Mutating a minibinder against a glutaredoxin domain-containing protein

The target, a glutaredoxin domain-containing protein from Gammaproteobacteria: MFRKFLLIVAAGAIFQYWGDIKQFINPPPDFSQDHDGKVILYATAWCGYCAKARKLLDDHNIDYYEYDIEKSVEGHEQYKALGGRGVPVLLIKGQVIKGYSREKMLALIQ

The starting minibinder, 82 residues long: DDREELIREIERFRRRLRRGEDPERVQREIIRFLKRMLRRARDPEVRLFLLVALAMHEEAEENGQLVNFAEFFEFLDAFAAQ

Predicted starting complex, target first:
Amino acid sequence: MFRKFLLIVAAGAIFQYWGDIKQFINPPPDFSQDHDGKVILYATAWCGYCAKARKLLDDHNIDYYEYDIEKSVEGHEQYKALGGRGVPVLLIKGQVIKGYSREKMLALIQ
Amino acid sequence: DDREELIREIERFRRRLRRGEDPERVQREIIRFLKRMLRRARDPEVRLFLLVALAMHEEAEENGQLVNFAEFFEFLDAFAAQ
């Protein structure tokens, strides 16, 4: 009875890498165009890393649009198209930043 | 039984999240648990689950992300159903 579990594990491994490959071959649209070129934050209400991302943006007076990917169908679809597997994910100047990184975020917002 | 221990302990983590425990702390505890089991588990199916789950959680932790627990628990449920 290994066949079903092996298929699930193979699907998990494909899931792990497929998002990265797909974005390289067929880049998603720049969703920031729907929001006047603003930074877009894909987040949830319960995420501590997301709170850190919000604070960094607020501290630097960066105008951003936030989707809660658990409440917004549109936000969740965009998040998946960008290869999102965890939260937060940010779209800054056309670049996808997966996760909170003070250094990466500051490099793009300044 | 490694399989039974794995399922039982991850179910405990699921319940802790439902009770509102800090999800980033639970994520770090899950990583520690997965690493401990991987050092001693012999069942190939258990080992494969541990490697995939650890990859999910460690990647998220390194990136300053919280893992998608819904996807992780779906993976557990599929494993447990066999």
């Amino acid at each position: 009875m290994f066949r079903k579990f092996l298929l699930i594990v193979a699907a998990g491994a494909i899931f792990q890498y497929w998002g990265d490959i797909k974005q390289f071959i067929n880049p998603p649209p720049d969703f920031s165009q729907d929001h006047d070129g603003k930074v877009i934050l894909y987040a949830t209400a319960w995420c501590g890393y997301c709170a850190k991302a919000r604070k960094l943006l607020d501290d630097h007076n960066i105008d951003y649009y936030e989707y809660d990917i658990e409440k917004s169908v549109e936000g969740h679809e965009q998040y998946k198209a960008l290869g999102g597997r965890g939260v937060p994910v940010l779209l800054i100047k056309g670049q996808v930043i997966k996760g909170y990184s003070r250094e990466k975020m500051l490099a793009l917002i300044q | 039984d490694d399989r039974e221990e794995l399922i039982r302990e991850i179910e405990r983590f699921r319940r802790r999240l439902r009770r509102g425990e800090d999800p980033e702390r639970v994520q770090r505890e899950i990583i520690r648990f997965l690493k401990r089991m991987l050092r001693r588990a012999r069942d190939p199916e258990v080992r494969l689950f541990l490697l995939v789950a650890l990859a999910m959680h460690e990647e998220a932790e390194e990136n300053g992300q919280l893992v998608n627990f819904a996807e992780f628990f779906e993976f557990l449920d599929a494993f447990a159903a066999q």

The site centered on the target's loops at Trp46 and Cys47, Arg85 to Pro88, and Gly99 and Tyr100, with helical Tyr49 alongside. The binder laid residues 63 to 66, mostly the loop after its third helix, across this surface, and also touched the target's N-terminal segment. No binder here was made or assayed; all structures and binding effects were computed. Each round mutated the best design so far, called the incumbent.

Round 1 tried E24H. Glu24, in the binder's second helix, had hydrogen-bonded to the backbone of target Gly48 and Tyr49 and leaned on Tyr49. Binding dropped, per the model, and the starting design stayed. The variant could not be placed reliably, so any harm from trading a carboxylate for a bulkier ring remained a guess.

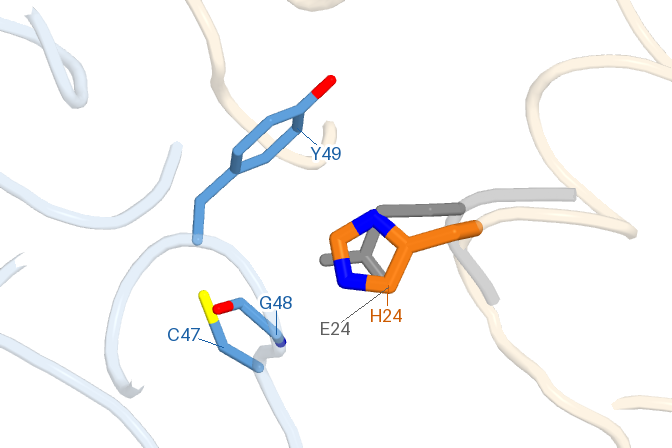
E24H near target Cys47, Gly48 and Tyr49, with the old side chain gray, the new one orange and target residues blue. Each close-up shows one of several predicted models, with close polar atoms joined by dashes; a bond that most other predictions lack is treated as absent in the text.

Round 2 made E45V in the third helix, where Glu45 had rested against target Phe2 and Phe5. In summary, the prediction was a neutral change, and it was not kept. Valine found no lasting partner, and binder Leu48 also let go of Phe5, suggesting that these contacts contributed little.

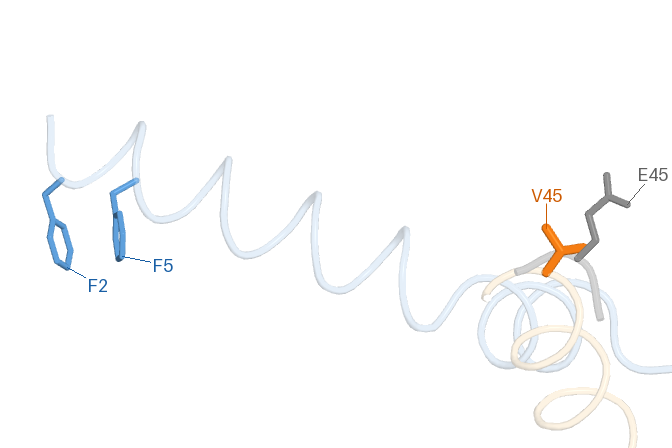
E45V with target Phe2 and Phe5.

Round 3 introduced G64M in the binder's loop, where glycine had formed a backbone hydrogen bond with target Tyr100. Think of it as a predicted upgrade to binding; it became the incumbent. Methionine preserved that bond and added contact with target Tyr49 and Tyr100. Its flexible, nonpolar side chain probably covered aromatic surface that glycine had left bare.

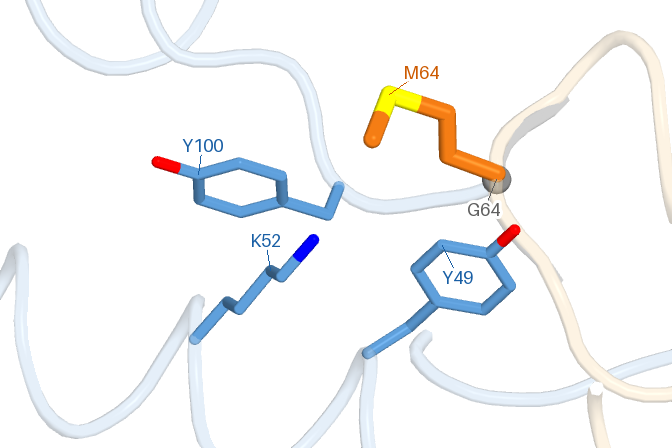
G64M with target Tyr49, Lys52 and Tyr100.

Round 4 evaluated E45I with Q65W. Glu45 had touched target Phe2 and Phe5, while Gln65, in the loop, had hydrogen-bonded to the backbone of target Gly86 and Pro88 and nestled against Gly86, Val87, Lys98 and Gly99. This binder was predicted to bind far more weakly than the incumbent and was discarded. No dependable structure emerged. Tryptophan plausibly could not replace glutamine's amide in so enclosed a spot, although the pair could not be separated.

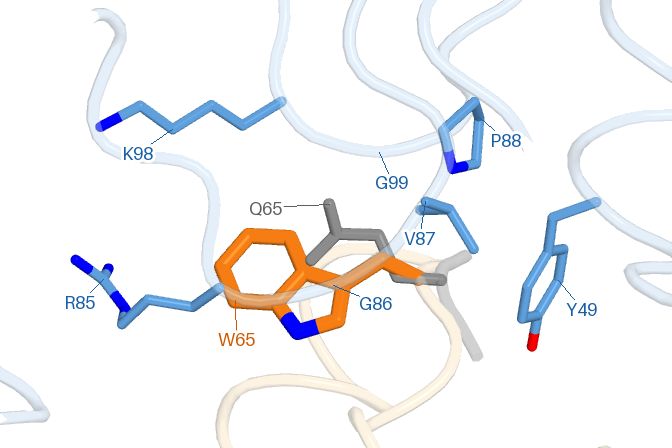
Q65W among target Arg85 to Pro88, Lys98 and Gly99.

Round 5 tried E45K, reversing the charge of the glutamate lying against target Phe2 and Phe5. Modelled binding held steady, and the incumbent stayed. Lysine, like valine, made no persistent contact, so the position appeared tolerant of quite different chemistry.

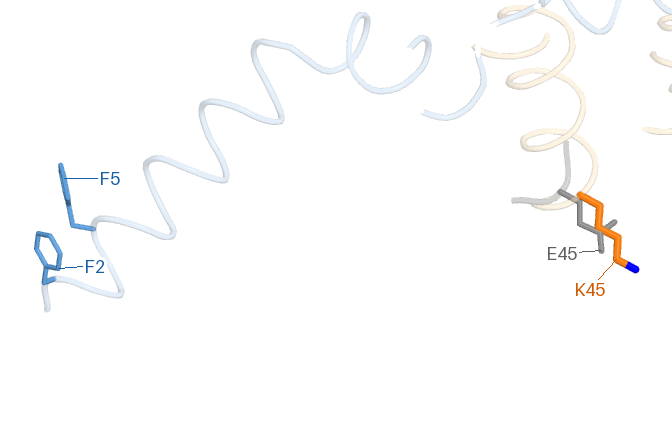
E45K with target Phe2 and Phe5.

Round 6 combined E45D with N68P. Glu45 still lay against target Phe2 and Phe5, and loop residue Asn68 only grazed target Tyr79, Arg85 and Gly86. The computed verdict was an improvement, and both were carried forward. Asp45 formed a salt bridge with target Arg3 and touched Phe5, while Pro68 met target Ile69 and Gly86. Among other gains, binder Glu71 hydrogen-bonded to target His76. Proline restricts the backbone and may have steadied the loop, but the new charge pair could also have helped.

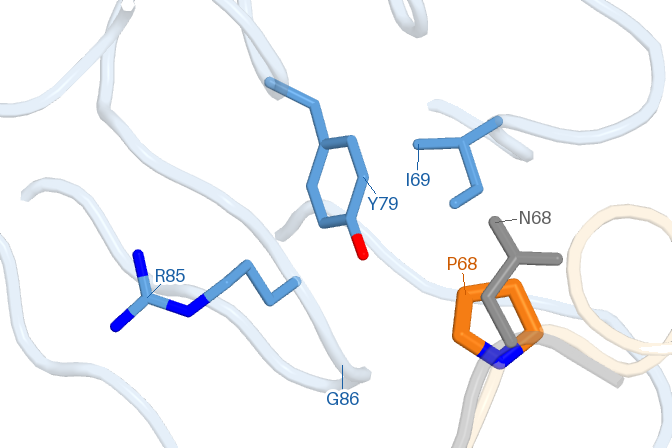
N68P with target Ile69, Tyr79, Arg85 and Gly86.

Round 7 made Q65M, replacing the glutamine that hydrogen-bonded to the backbone of target Gly86 and Pro88. Think of this as a large downgrade in predicted binding; it was dropped. Methionine still touched target Gly86, Val87, Lys98 and Gly99, but the hydrogen bonds vanished and the binder shifted, rearranging its contacts with the N-terminal segment. Since the two side chains are similar in size, the missing amide was the likely cause. Filling a space is often insufficient when its walls carry polar backbone groups.

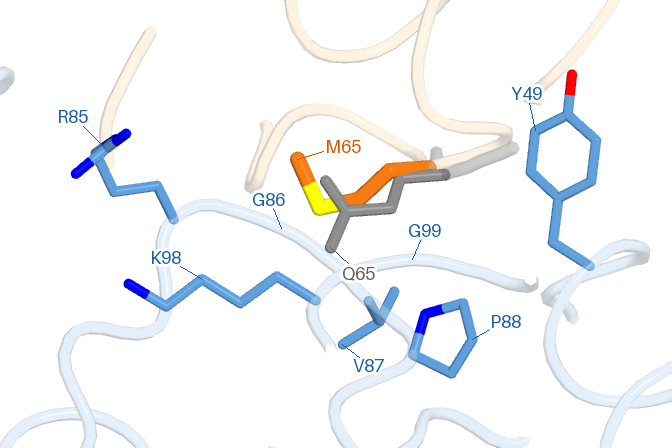
Q65M among target Arg85 to Pro88, Lys98 and Gly99.

Round 8 evaluated E59D with E61V, both in the third helix. Glu59 had formed a salt bridge with target Arg85, and Glu61 had just brushed target Tyr49. The variant was expected to bind far more weakly than the incumbent and was set aside. Its placement was too uncertain to read. Aspartate may have been too short to reach the arginine, or valine, which suits helices poorly, may have unsettled the approach to the loop.

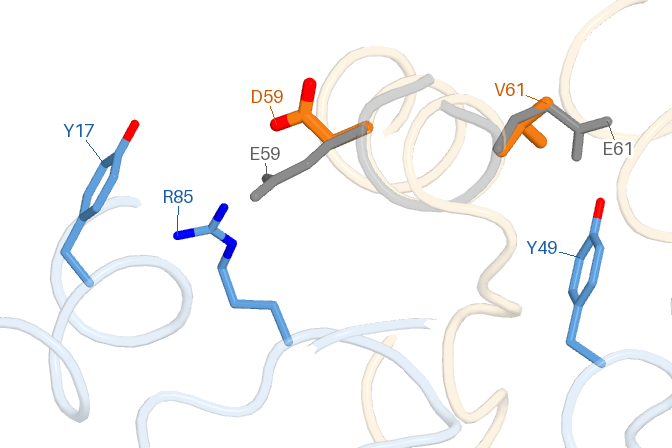
E59D and E61V with target Tyr17, Tyr49 and Arg85.

Round 9 tried Q27H in the second helix, where glutamine had no regular partner on the target. Binding rose, per the model, giving a new incumbent. His27 settled against target Trp46, and binder Glu61 now touched and hydrogen-bonded to target Tyr49. The histidine ring probably suited tryptophan's broad aromatic surface. Binder Glu24 lost its hydrogen bonds to the backbone of target Gly48 and Tyr49, so those were apparently dispensable in this arrangement.

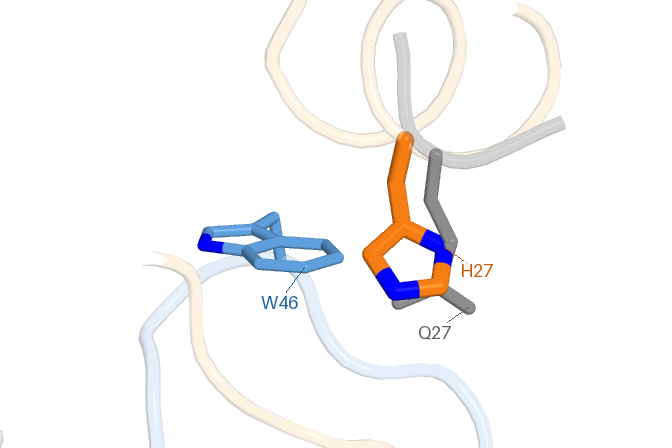
Q27H beside target Trp46, with the old binder laid onto the new pose.

Round 10 paired L66A with E71D. Leu66, in the loop, had touched target Trp46 and made a backbone hydrogen bond with target Val87; Glu71, in the fourth helix, had a salt bridge with target Lys80. The prediction amounted to an improvement, and both were retained. Ala66 kept leucine's contacts and also touched target Cys47, while Asp71 exchanged the salt bridge for a hydrogen bond to target Tyr79. Binder Phe69 gained contact and a backbone hydrogen bond with target Glu70. Shorter side chains may have let the binder seat more closely, though neither mutation could be credited alone.

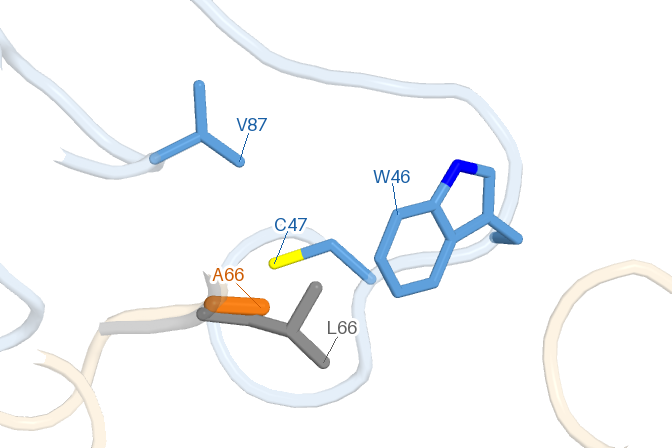
L66A with target Trp46, Cys47 and Val87.

Round 11 combined E59I with P68F. Glu59 had paired with target Arg85, and Pro68 had sat against target Ile69, Glu70 and Val87. Think of the pair as a severe predicted downgrade, which left the incumbent in place. The model gave no trustworthy arrangement. Isoleucine cannot form a salt bridge, and phenylalanine adds bulk while releasing proline's hold on the backbone; either could have been responsible.

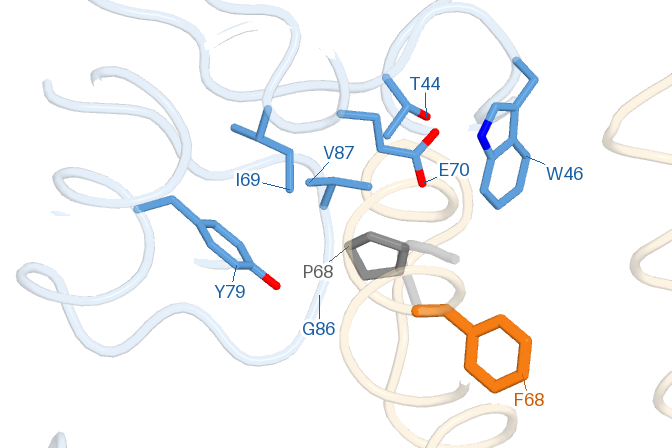
P68F near target Trp46, Ile69, Glu70 and Val87, with the variant laid onto the earlier pose.

Round 12 evaluated V67M at a loop position that only skimmed target Trp46. This binder was predicted to bind more weakly than the incumbent and was not kept. Methionine hardly reached Trp46 either, so the contacts did not explain the loss. Valine's branched side chain may have helped shape the loop.

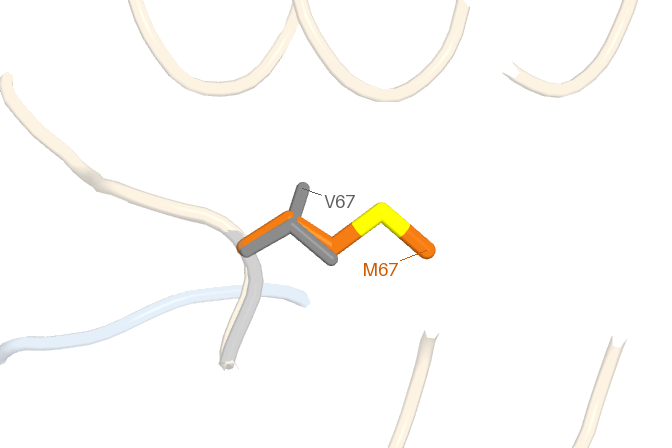
V67M, with no target residue close enough to be drawn.

Round 13 tried D71N, removing the charge from the aspartate that hydrogen-bonded to target Tyr79. Computed binding fell, so Asp71 stayed. Asparagine bonded instead to the backbone of target Arg85, and binder Ala66 lost touch with target Cys47. A carboxylate was probably the better acceptor for the tyrosine hydroxyl.

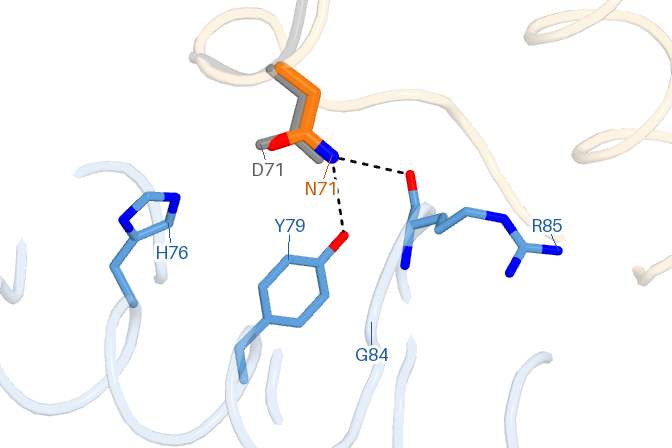
D71N with target His76, Tyr79, Gly84 and Arg85.

Round 14 made A70I in the fourth helix, where alanine had scarcely reached target Glu70 and His76. In short, the model predicted an improvement, and this became the incumbent. Isoleucine made firm contact with both residues, and binder Glu24 picked up target Trp46. Even polar residues offer surface to pack against, and isoleucine likely filled a gap beside the glutamate's carbon chain and the histidine ring.

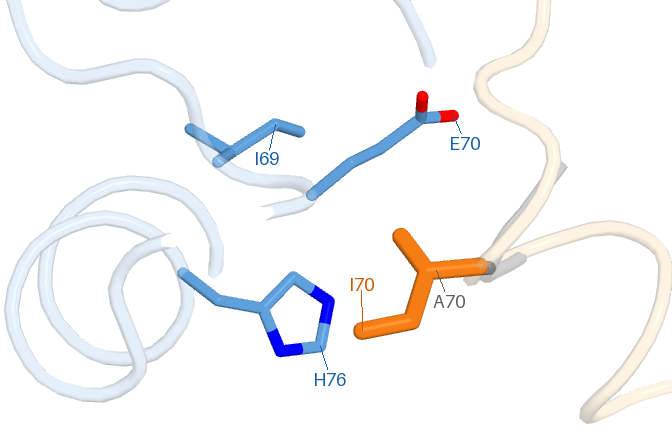
A70I with target Ile69, Glu70 and His76.

Round 15 joined E59W with F69I. Glu59 had held the salt bridge to target Arg85; Phe69, in the fourth helix, had touched target Trp46 and Glu70, with a backbone hydrogen bond to the latter. Think of this as a major downgrade to modelled binding; neither mutation was kept. Trp59 made only glancing contact with Arg85. Ile69 retained Trp46 and the backbone bond but no longer packed against Glu70. The lost charge pair and the lost ring were both plausible causes.

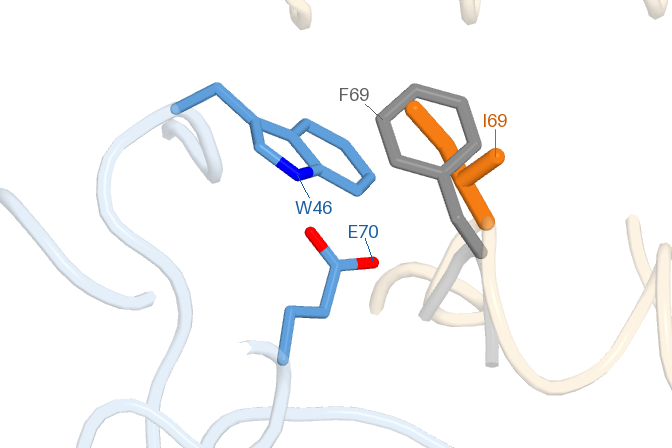
F69I with target Trp46 and Glu70, the old binder laid onto the new pose.

Round 16 evaluated P23A in the second helix, where proline had leaned against target Trp46. The variant was expected to bind about as strongly as the incumbent, which stayed. Alanine maintained the contact, although binder Glu24 slipped off Trp46. A small nonpolar group seemed sufficient here.

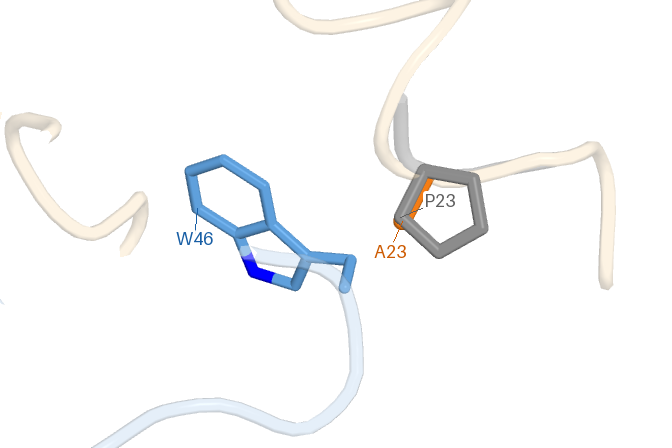
P23A beside target Trp46, with the old binder laid onto the new pose.

Round 17 tried I70Y, enlarging the binder residue that lay against target Glu70 and His76. Binding declined in the model, and isoleucine was retained. Tyrosine touched His76 but not Glu70, and binder Glu24 lost target Trp46. Taken with alanine, this suggested that the spot favored a medium, branched side chain over either a tiny one or a long, flat ring.

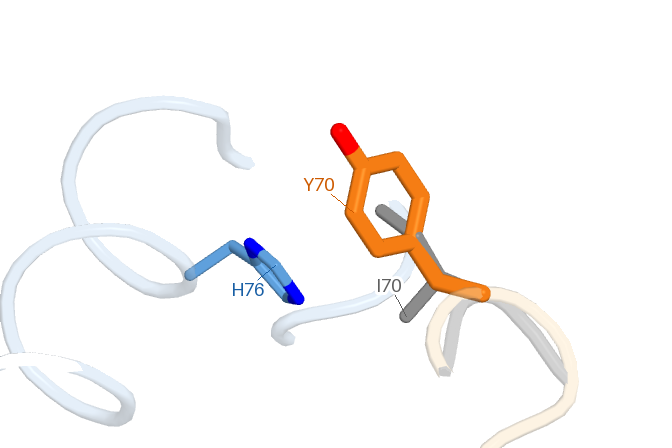
I70Y beside target His76, with the old binder laid onto the new pose.

Round 18 combined Q65Y with F69M. Gln65 had hydrogen-bonded to the backbone of target Gly86 and Pro88, and Phe69 had contacted target Trp46 and Glu70. The computed result was a large setback, and both were discarded. Tyr65 lay against target Arg85 and Gly86 without glutamine's hydrogen bonds, and binder Glu59 lost its salt bridge. Met69 kept Trp46 and its backbone bond but stopped packing against Glu70. Given Q65M, losing the glutamine may have been enough, though F69M could have contributed.

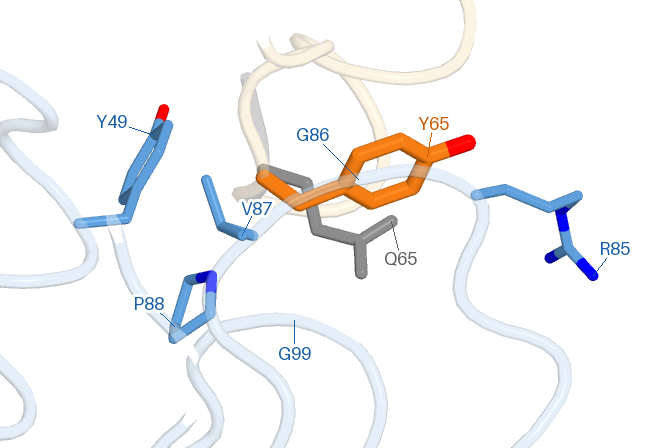
Q65Y near target Arg85 to Pro88 and Gly99, with the old binder laid onto the new pose.

Round 19 made Q65V, shortening the side chain that hydrogen-bonded to target Gly86 and Pro88 and reached Lys98 and Gly99. Think of it as a steep downgrade in predicted binding; the incumbent stood. Valine touched only Gly86 and Val87, the hydrogen bonds disappeared, and binder Glu59 again parted from target Arg85. Smaller, similar-sized and larger replacements had all fared badly, pointing to the amide as the feature that mattered.

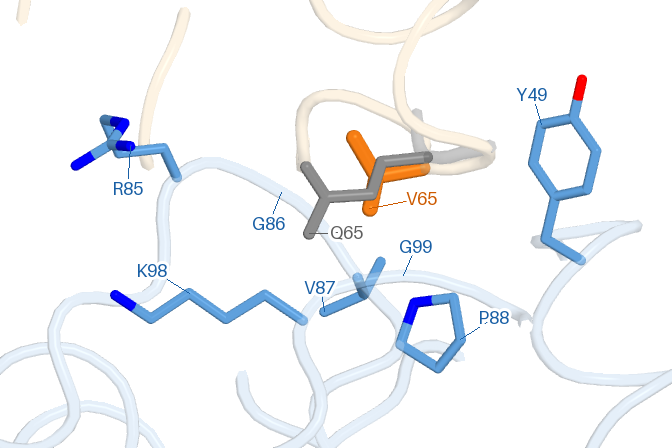
Q65V near target Arg85 to Pro88, Lys98 and Gly99, with the old binder laid onto the new pose.

The best design overall came from round 14 and carried Q27H, E45D, G64M, L66A, N68P, A70I and E71D. It was predicted to bind far better than the start, with a confidently modelled interface.

Its sequence: DDREELIREIERFRRRLRRGEDPERVHREIIRFLKRMLRRARDPDVRLFLLVALAMHEEAEENMQAVPFIDFFEFLDAFAAQ

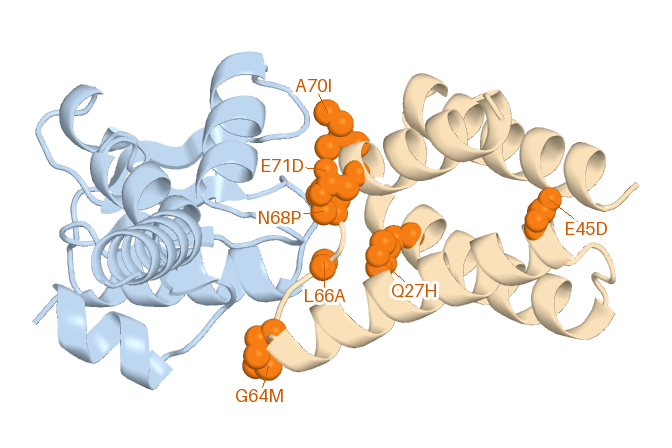
The whole final complex, with the target pale blue, the binder pale orange and side chains that differ from the start as orange spheres.

For this target, the predictions favored a binder loop anchored to exposed backbone. Binder positions 64 and 66 made main-chain hydrogen bonds to target Tyr100 and Val87, and between them Gln65 offered its amide to Gly86 and Pro88. Around this anchor they favored fitted packing: methionine at 64 against target Tyr49 and Tyr100, histidine at 27 and a small nonpolar residue at 23 against Trp46, and isoleucine at 70 against Glu70 and His76. Aspartate at 71 suited target Tyr79 and His76, while binder Glu61 engaged Tyr49.

Ala66, Pro68, Phe69 and the salt bridge from binder Glu59 to target Arg85 also belonged to the favored interface, though those positions were only ever changed in pairs. Position 45 was permissive, and the target's N-terminal segment was absent from the final interface. Above all, the predictions argued against replacing Gln65, and less strongly against histidine at 24, methionine at 67, tyrosine at 70 and asparagine at 71.